# Shaping an antibody against the bacterial protein HY329_02040

The target is the bacterial UPF0235 protein HY329_02040: MTAHLDVRVQPGAKRESVTAQPDGSLRVSVRAPALEGRANRAVEELLAKTLGIPRSRVRIIRGESARQKVVEVETLDAEECLRRIGS

The starting binder is an antibody Fv: VH: QVQLQQSGAELVRAGSSVKMSCKASGYTSRFSSFNWVKQRPGQGLEWIGYIYAYNGATSYNEKFKGKTTLTVDRSSSTAYMQLRSLTSEDAAVYFCARSERSSPSRGPSFFESWGQGTTLTVSS VL: DIQMTQTTSSLSASLGDRVTISCRASQDIDNVLNWYQQKPDGTVKLLIYYAKHLKSGVPSRFSGSGSGTDYSLTISNLEHEDIATYFCQQGLQLPLTFGGGTKLEIK

Predicted structure:
């Protein structure tokens, strides 16, 4: 199973968070700045932690240079991802 | 992995209608859309439209508006496509294909899995 | 509508060859470009999504590249099982549209 999550990223935030929106997209805030992929790595790490899976199962596959991204998650579907985030 | 099983080949008289099905086995979620794709013999692929299983929301390629109606039975995870007023132009193989995206309002991007196709032959 | 063009409709190559199949979009599609394989028996499967990401279970001899309007599928070390027609598809906007296909033959 593989999920493709629509994510909007807020880099340089005071607090880190992962919040599901009513339409199934995610808002992700990371402390890391939008610099040299640091925010991207922080997003992948935070999502993996929030989902309780290894970091190697989470990667940004679209929008590497944009705040609007698509993130691929292996071994979970999108419904399970949202369930874990909501808990 | 979701598998898509399509209904069998159809031979239908011109002027009539036909309804074909696509059943998803295994897990489907509210983010799964059933997409339909037409392929005439020896030709390319045309996207017809999609329907989301959880709410029945549809979008149609303008070329197929008036020709097609997409429906879904949520309890059986089965999508249906009805083609009306059949002509020889409608004779083709019709595929259903699954797309999943966590934001259904954005629509499908690519098709992860495909049904085996349903061949439609139209007789005069 | 976004038109997808595969100018090469048929390609012939030898086993072990490296082949490249081209696909052009009528406007920038921001890497929302996918590749499908249709075997002679008519079955279709996804090979590559978002221009370069290989679908799980697809051999690593398949790769995708490109950006903007110009994209390519490369098959290295061609095998008999690679006899198929290859379609590109843009997923950026509705209606979703496919290229005309490139039929690959071995000889």
């Amino acid at each position: 199973m593989t999920a493709h999550l629509d994510v909007r990223v807020q880099p340089g935030a005071k607090r880190e968070s992962v919040t599901a929106q009513p339409d199934g997209s995610l808002r992700v805030s990371v402390r890391a700045p939008a610099l040299e992929g640091r925010a991207n790595r922080a997003v992948e790490e935070l999502l993996a932690k929030t989902l309780g899976i290894p970091r190697s199962r989470v990667r940004i596959i679209r929008g590497e240079s944009a705040r609007q991204k698509v993130v691929e998650v292996e071994t979970l579907d999108a419904e399970e991802c949202l369930r874990r985030i909501g808990s | 992995q979701v598998q898509l099983q399509q209904s069998g080949a159809e031979l239908v008289r011109a002027g009539s209608s036909v309804k074909m099905s696509c059943k998803a086995s295994g897990y489907t979620s509210r983010f799964s859309s059933f997409n339909w794709v037409k392929q005439r013999p020896g030709q390319g692929l045309e996207w017809i439209g999609y329907i989301y299983a959880y709410n029945g929301a549809t979008s149609y390629n303008e070329k197929f508006k008036g020709k097609t109606t997409l429906t879904v039975d949520r309890s059986s995870s089965t999508a249906y496509m009805q083609l009306r007023s059949l002509t020889s132009e409608d004779a083709a193989v019709y595929f259903c294909a699954r797309s999943e995206r966590s934001s259904p309002s954005r629509g499908p991007s690519f098709f992860e899995s495909w049904g085996q196709g349903t061949t439609l032959t139209v007789s005069s | 509508d976004i038109q997808m063009t595969q100018t090469t409709s048929s390609l012939s190559a030898s086993l072990g060859d490296r082949v490249t199949i081209s696909c052009r979009a009528s406007q920038d599609i921001d890497n929302v470009l996918n590749w499908y394989q249709q075997k002679p028996d008519g079955t279709v499967k996804l090979l590559i999504y978002y221009a370069k990401h290989l679908k799980s279970g697809v051999p690593s001899r398949f790769s995708g590249s490109g950006s903007g309007t110009d994209y390519s599928l490369t098959i290295s070390n061609l095998e008999h099982e690679d006899i198929a027609t290859y379609f590109c598809q843009q997923g950026l906007q509705l209606p979703l549209t496919f290229g005309g296909g490139t039929k690959l033959e071995i000889k």

The site spans target strands carrying H4, D6, I61, R62 and E72, a loop at D23, and a helix bearing A78, E79 and L82. The heavy chain meets the H4–D6 strand and the helix, while the light chain covers the area around I61 and R62. Residues are numbered sequentially along each chain, not by an antibody scheme. All structures and binding outcomes here are computed predictions, not measurements.

1. What does heavy-chain S102→V/F110→H do to the starting design? It is predicted to destabilize the complex severely, leaving no reliable binding position. S102 in CDR-H3 hydrogen-bonds to the backbone of target H4, D6 and G24, and F110 rests against H4. Branched valine may fit poorly in serine's polar niche, though the histidine could also contribute.

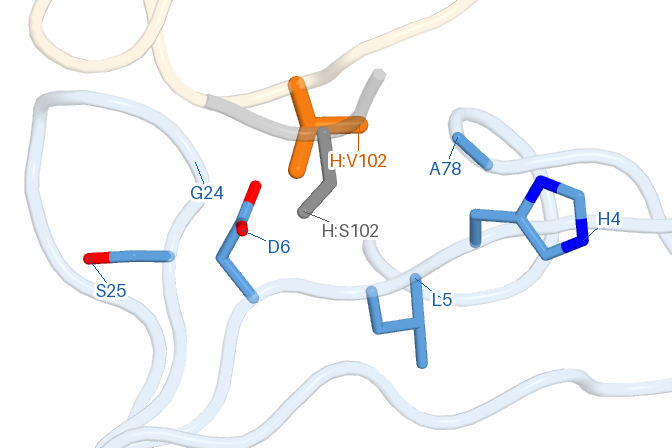
Heavy-chain S102→V near target H4, L5, D6 and G24, with the old side chain gray, the new one orange and target residues blue. Each close-up shows one of several predicted models, with close polar atoms joined by dashes; the discussion ignores those that don't recur across predictions.

2. How does heavy-chain F31→I/P104→L fare? The prediction is a less stable complex. In CDR-H1, the F31 ring spans target G24, A78 and L82, whereas isoleucine reaches only A78. L104 gains a backbone hydrogen bond with target D23, but heavy-chain E100 now lies near the like-charged target D77. Lost packing and repulsion may outweigh the gain.

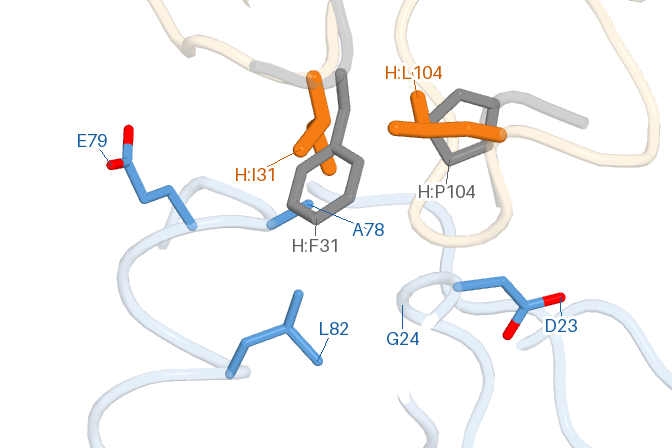
Heavy-chain F31→I/P104→L with target D23, G24, A78 and L82.

3. What about heavy-chain R30→S/S105→A? Predicted stability is essentially unchanged, so the starting design remains the current lead. S30 trades arginine's salt bridge to target E79 for hydrogen bonds, while position 105 gives up only a faint contact with target D23. The salt bridge appears dispensable, at least with a polar substitute.

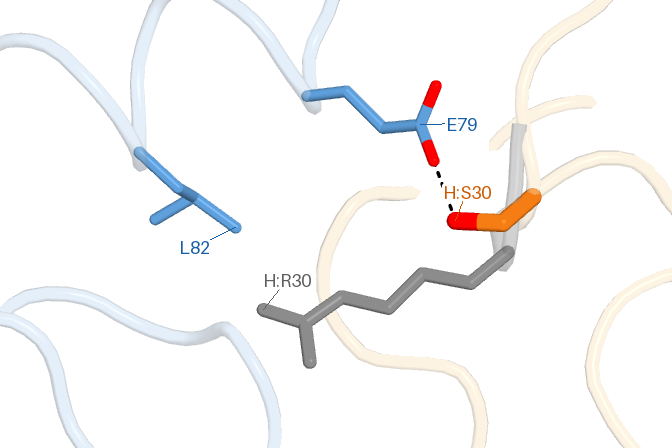
Heavy-chain R30→S beside target E79 and L82.

4. What follows from light-chain V32→E/Y49→S? The pair is predicted to destabilize the complex greatly, and no dependable arrangement emerges. V32 touches target R62, where an acid seems reasonable. Y49, however, lies against target I61 and E72 and hydrogen-bonds to the latter, a reach that serine probably cannot match.

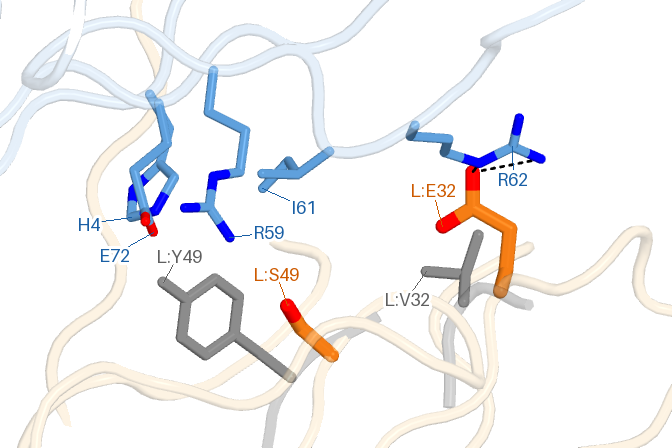
Light-chain V32→E/Y49→S with target I61, R62 and E72.

5. Does heavy-chain Y27→K/S102→R change the picture? It is predicted to destabilize the complex sharply, with the antibody's placement uncertain. Y27 contacts target D77, which lysine might complement. Arginine, though, is much larger than the serine tucked against target L5, so crowding at 102 is a plausible cause.

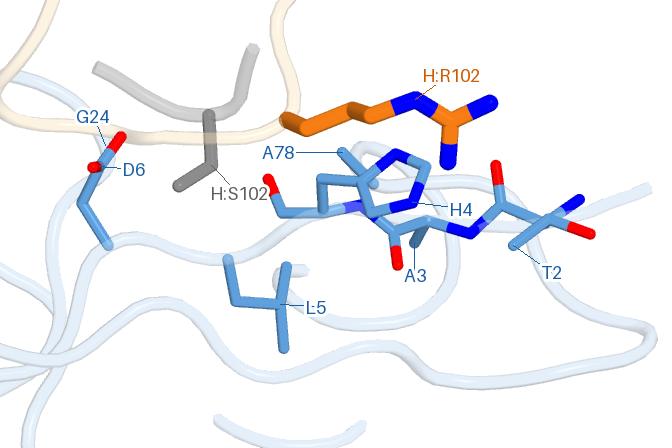
Heavy-chain S102→R, overlaid on the earlier pose, with target H4, L5, D6 and G24.

6. What happens with heavy-chain Y27→G/F110→G? A large loss of stability is predicted, and the model finds no convincing fit. Glycine removes the rings that meet target D77 and H4, and may loosen both antibody loops. The two effects cannot be separated.

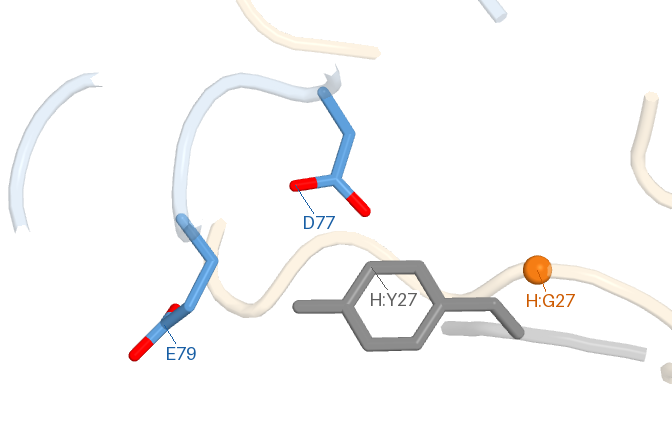
Heavy-chain Y27→G, overlaid on the earlier pose, near target D77 and E79.

7. How about heavy-chain S29→T with light-chain D30→Y? This candidate is predicted to destabilize the complex heavily and has no well-defined position. S29 only grazes target E79, but D30 in CDR-L1 forms a salt bridge with target R62. Losing that charge pair seems the likelier problem.

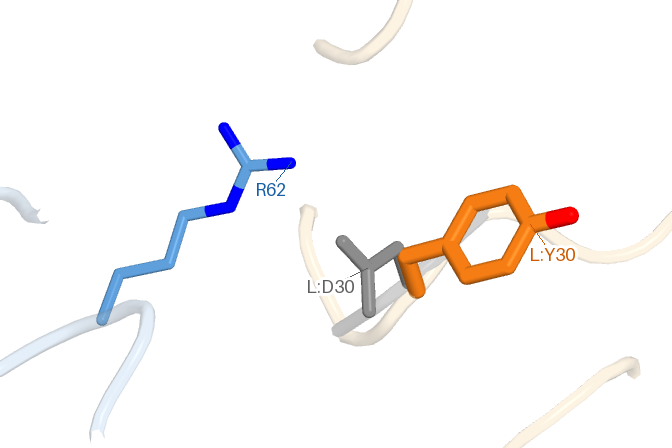
Light-chain D30→Y, overlaid on the earlier pose, beside target R62.

8. Where does heavy-chain R106→P with light-chain D30→E lead? The complex is predicted to be less stable. Proline keeps little of arginine's contact with target D6, and glutamate loses the salt bridge to target R62 despite retaining the charge, suggesting that length matters. Heavy-chain F31 also loses contact with target A78 and L82.

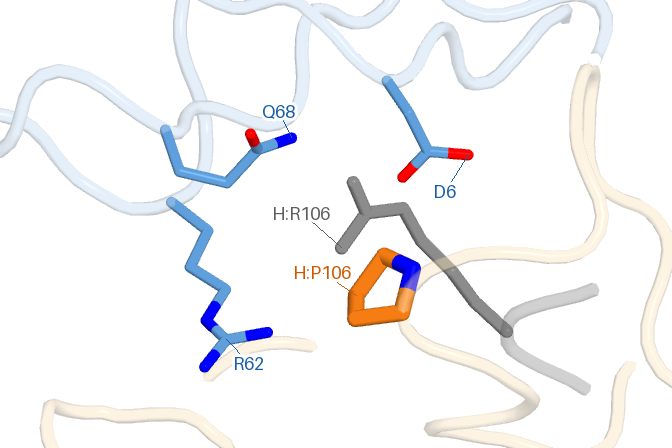
Heavy-chain R106→P with target D6, R62 and Q68.

9. What comes of heavy-chain E112→D with light-chain V32→D? This pair is predicted to stabilize the complex and becomes the current lead. D32 keeps valine's contact with target R62 and adds a salt bridge, while light-chain D30 gains a hydrogen bond to R62 through its backbone. Position 112 merely loses a marginal contact with target H4. Better charge pairing is the likely explanation, although neither replacement is tested alone.

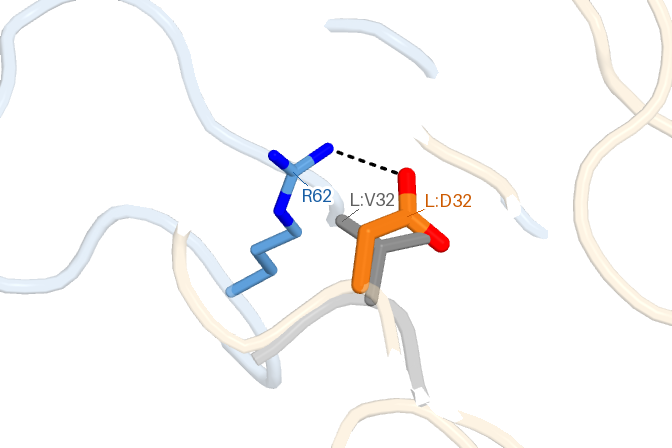
Light-chain V32→D beside target R62.

10. How does the current lead respond to heavy-chain R106→Y with light-chain D30→W? Its predicted stability falls steeply. In the current lead, R106 touches target D6 and Q68 and forms a salt bridge with D6. Tyrosine keeps the packing and hydrogen-bonds to Q68, but lacks the charge. Tryptophan gives up D30's bonds to target R62, so both replacements sacrifice charge pairing.

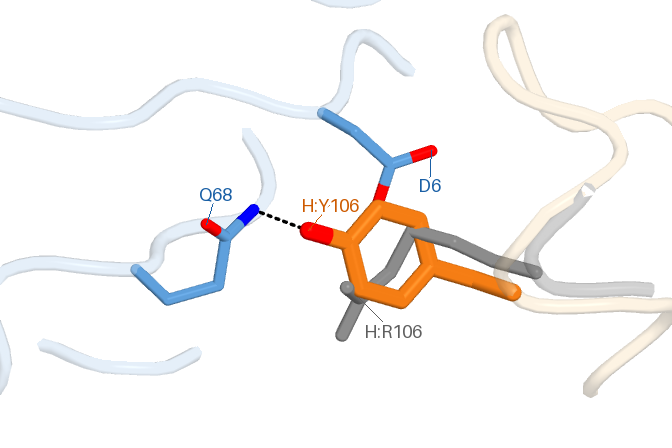
Heavy-chain R106→Y with target D6 and Q68.

11. And heavy-chain P104→K/R106→H? The candidate is predicted to destabilize the complex substantially. Lysine only brushes target D23, as proline does. Histidine, shorter than arginine and mostly neutral, still touches target D6 but loses the salt bridge and the Q68 contact, which may account for the drop.

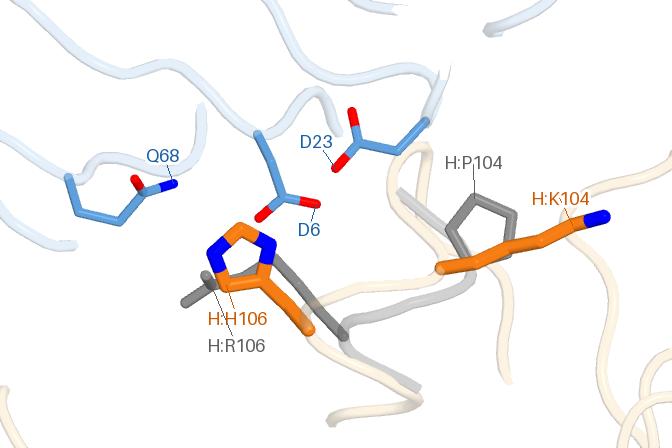
Heavy-chain P104→K/R106→H with target D6, D23 and Q68.

12. What is the effect of heavy-chain R30→I/R101→Y? Severe destabilization is predicted, with no trustworthy placement. The replacements remove salt bridges to target E79 and D6, respectively. Since candidate 3 tolerates serine at 30, R101 is the stronger suspect, though isoleucine cannot offer serine's side-chain hydrogen bonding.

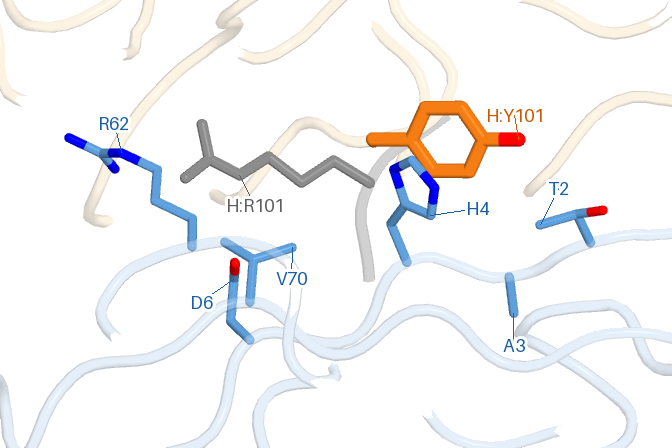
Heavy-chain R101→Y with target H4, D6 and R62.

13. What does heavy-chain S32→V/F110→L bring? It is predicted to stabilize the complex, and both replacements carry forward into the current lead. Neither serine nor valine at 32 makes lasting target contact. Leucine touches target H4 less than phenylalanine does, while light-chain Y49 now settles against H4. The smaller side chain may make room for it, but the contacts do not fully explain the gain.

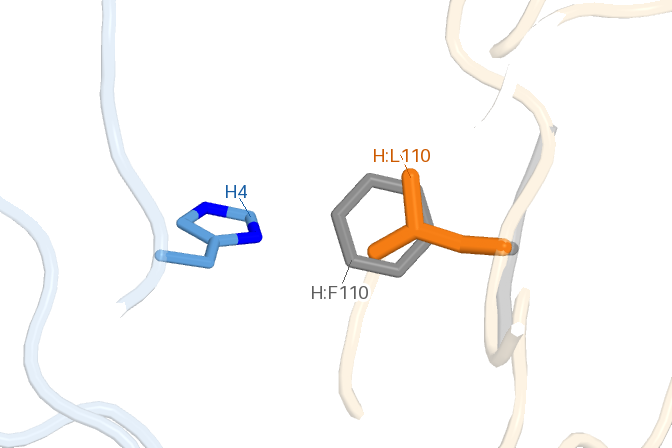
Heavy-chain F110→L beside target H4.

14. How does heavy-chain S29→R with light-chain H53→D turn out? The model predicts a far less stable complex and cannot place the antibody reliably. S29 now contacts target E79, while H53 in CDR-L2 lies against target I61 and hydrogen-bonds to its backbone. Aspartate probably cannot fill that role, and arginine may be too bulky at 29.

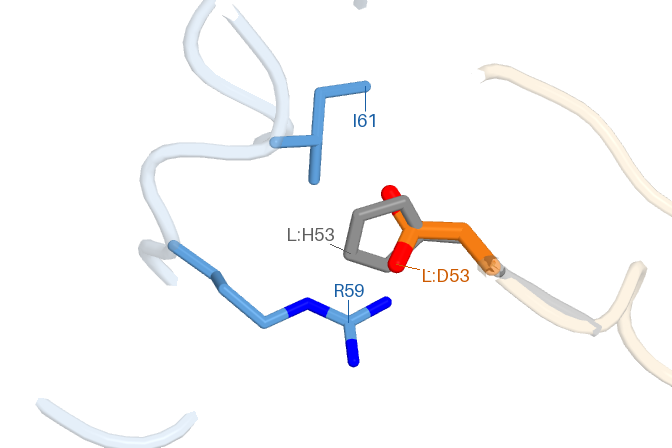
Light-chain H53→D, overlaid on the earlier pose, near target R59 and I61.

15. What about heavy-chain P104→K with light-chain Y49→N? These are predicted to destabilize the complex greatly, and the antibody binds in a different position. Neither new residue holds onto the target. Y49's contacts with target H4, I61 and E72 vanish, which, alongside candidate 4, suggests that small polar residues cannot replace this ring. Losing proline may also loosen CDR-H3.

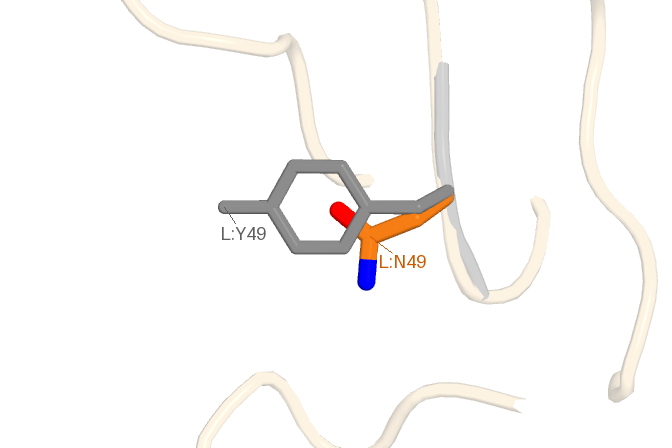
Light-chain Y49→N, with the earlier binder overlaid on the new pose and no target residue close enough to draw.

16. What happens with heavy-chain E100→M/R106→Y? Predicted stability drops sharply. Position 100 makes only glancing contacts either way. Tyrosine again trades the salt bridge with target D6 for a hydrogen bond to Q68, and heavy-chain R101 loses its packing against D6. This repeat, with light-chain D30 retained, strengthens the case for arginine at 106.

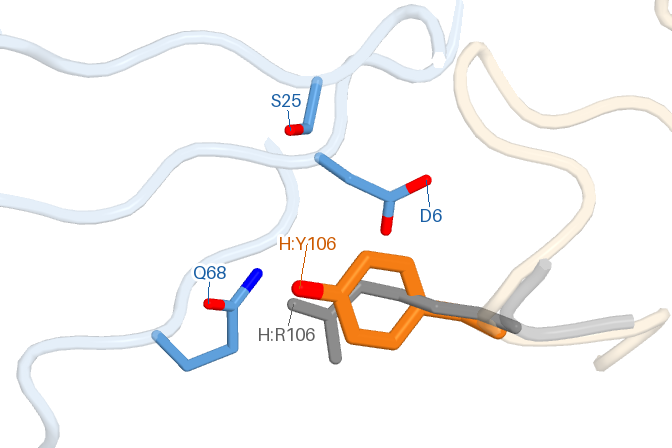
Heavy-chain R106→Y with target D6, S25 and Q68.

17. How does heavy-chain S103→I with light-chain Y50→R fare? It is predicted to destabilize the complex severely, leaving the binding geometry unresolved. S103 hydrogen-bonds to target D6 and D23, and isoleucine has no hydroxyl to offer. Y50 covers target I61, R62 and V70, where arginine would bring like charges together. Either could be responsible.

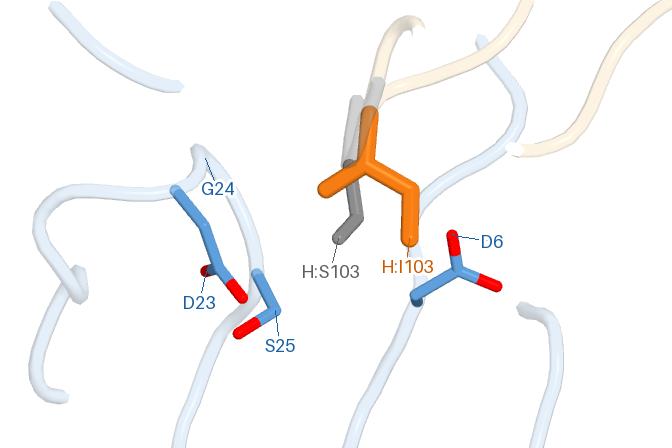
Heavy-chain S103→I with target D6, D23, G24 and S25.

18. What results from heavy-chain R106→N with light-chain Y50→L? The complex is predicted to be much less stable, with no credible arrangement. Asparagine cannot form a salt bridge with target D6. Leucine is hydrophobic, but probably cannot cover target I61, R62 and V70 as tyrosine's flat ring does.

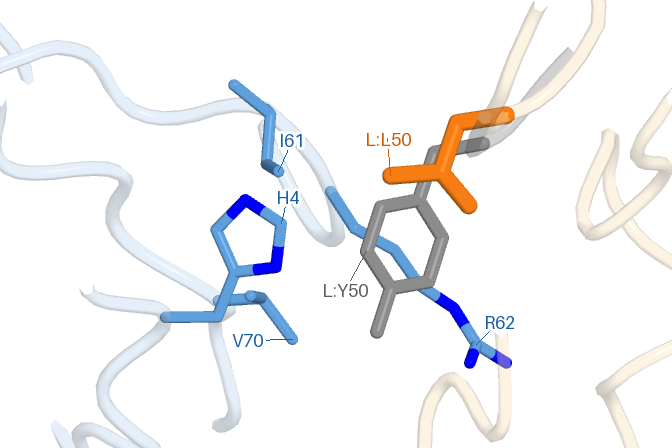
Light-chain Y50→L with target H4, I61, R62 and V70.

The best design overall is candidate 13, carrying heavy-chain S32→V/F110→L/E112→D and light-chain V32→D: VH: QVQLQQSGAELVRAGSSVKMSCKASGYTSRFVSFNWVKQRPGQGLEWIGYIYAYNGATSYNEKFKGKTTLTVDRSSSTAYMQLRSLTSEDAAVYFCARSERSSPSRGPSLFDSWGQGTTLTVSS VL: DIQMTQTTSSLSASLGDRVTISCRASQDIDNDLNWYQQKPDGTVKLLIYYAKHLKSGVPSRFSGSGSGTDYSLTISNLEHEDIATYFCQQGLQLPLTFGGGTKLEIK

It is predicted to form a much more stable complex than the starting design, although the modelled interface is only moderately certain.

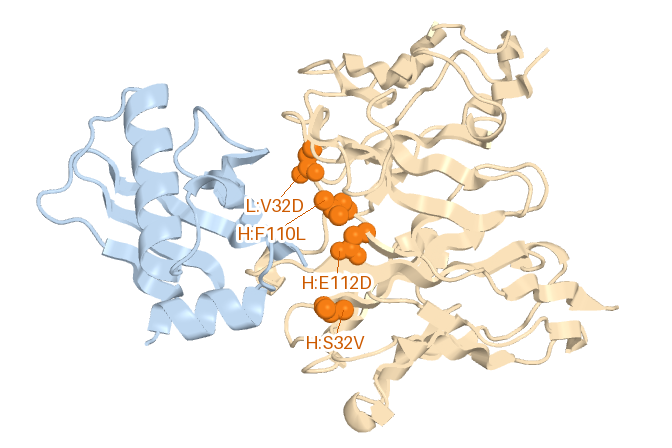
The final complex, with the target pale blue, the binder pale orange and the changed side chains as orange spheres.

What does this target want from a binder? Because the replacements come in pairs, individual preferences are inferences. The predictions favor charge pairing at two centres: heavy-chain R101 and R106 around target D6, and short acids, light-chain D30 and D32, around target R62. Small, polar heavy-chain S102 and S103 suit the H4–D6 strand and the D23 loop.

The predictions also favor rings at heavy-chain F31, against target A78 and L82, and at light-chain Y49, Y50 and H53, around target I61. Heavy-chain 110 accommodates leucine, and heavy-chain 30 tolerates serine. They argue against enlarging the CDR-H3 serines, shrinking the light-chain tyrosines, or giving up the salt bridges to target D6 and R62.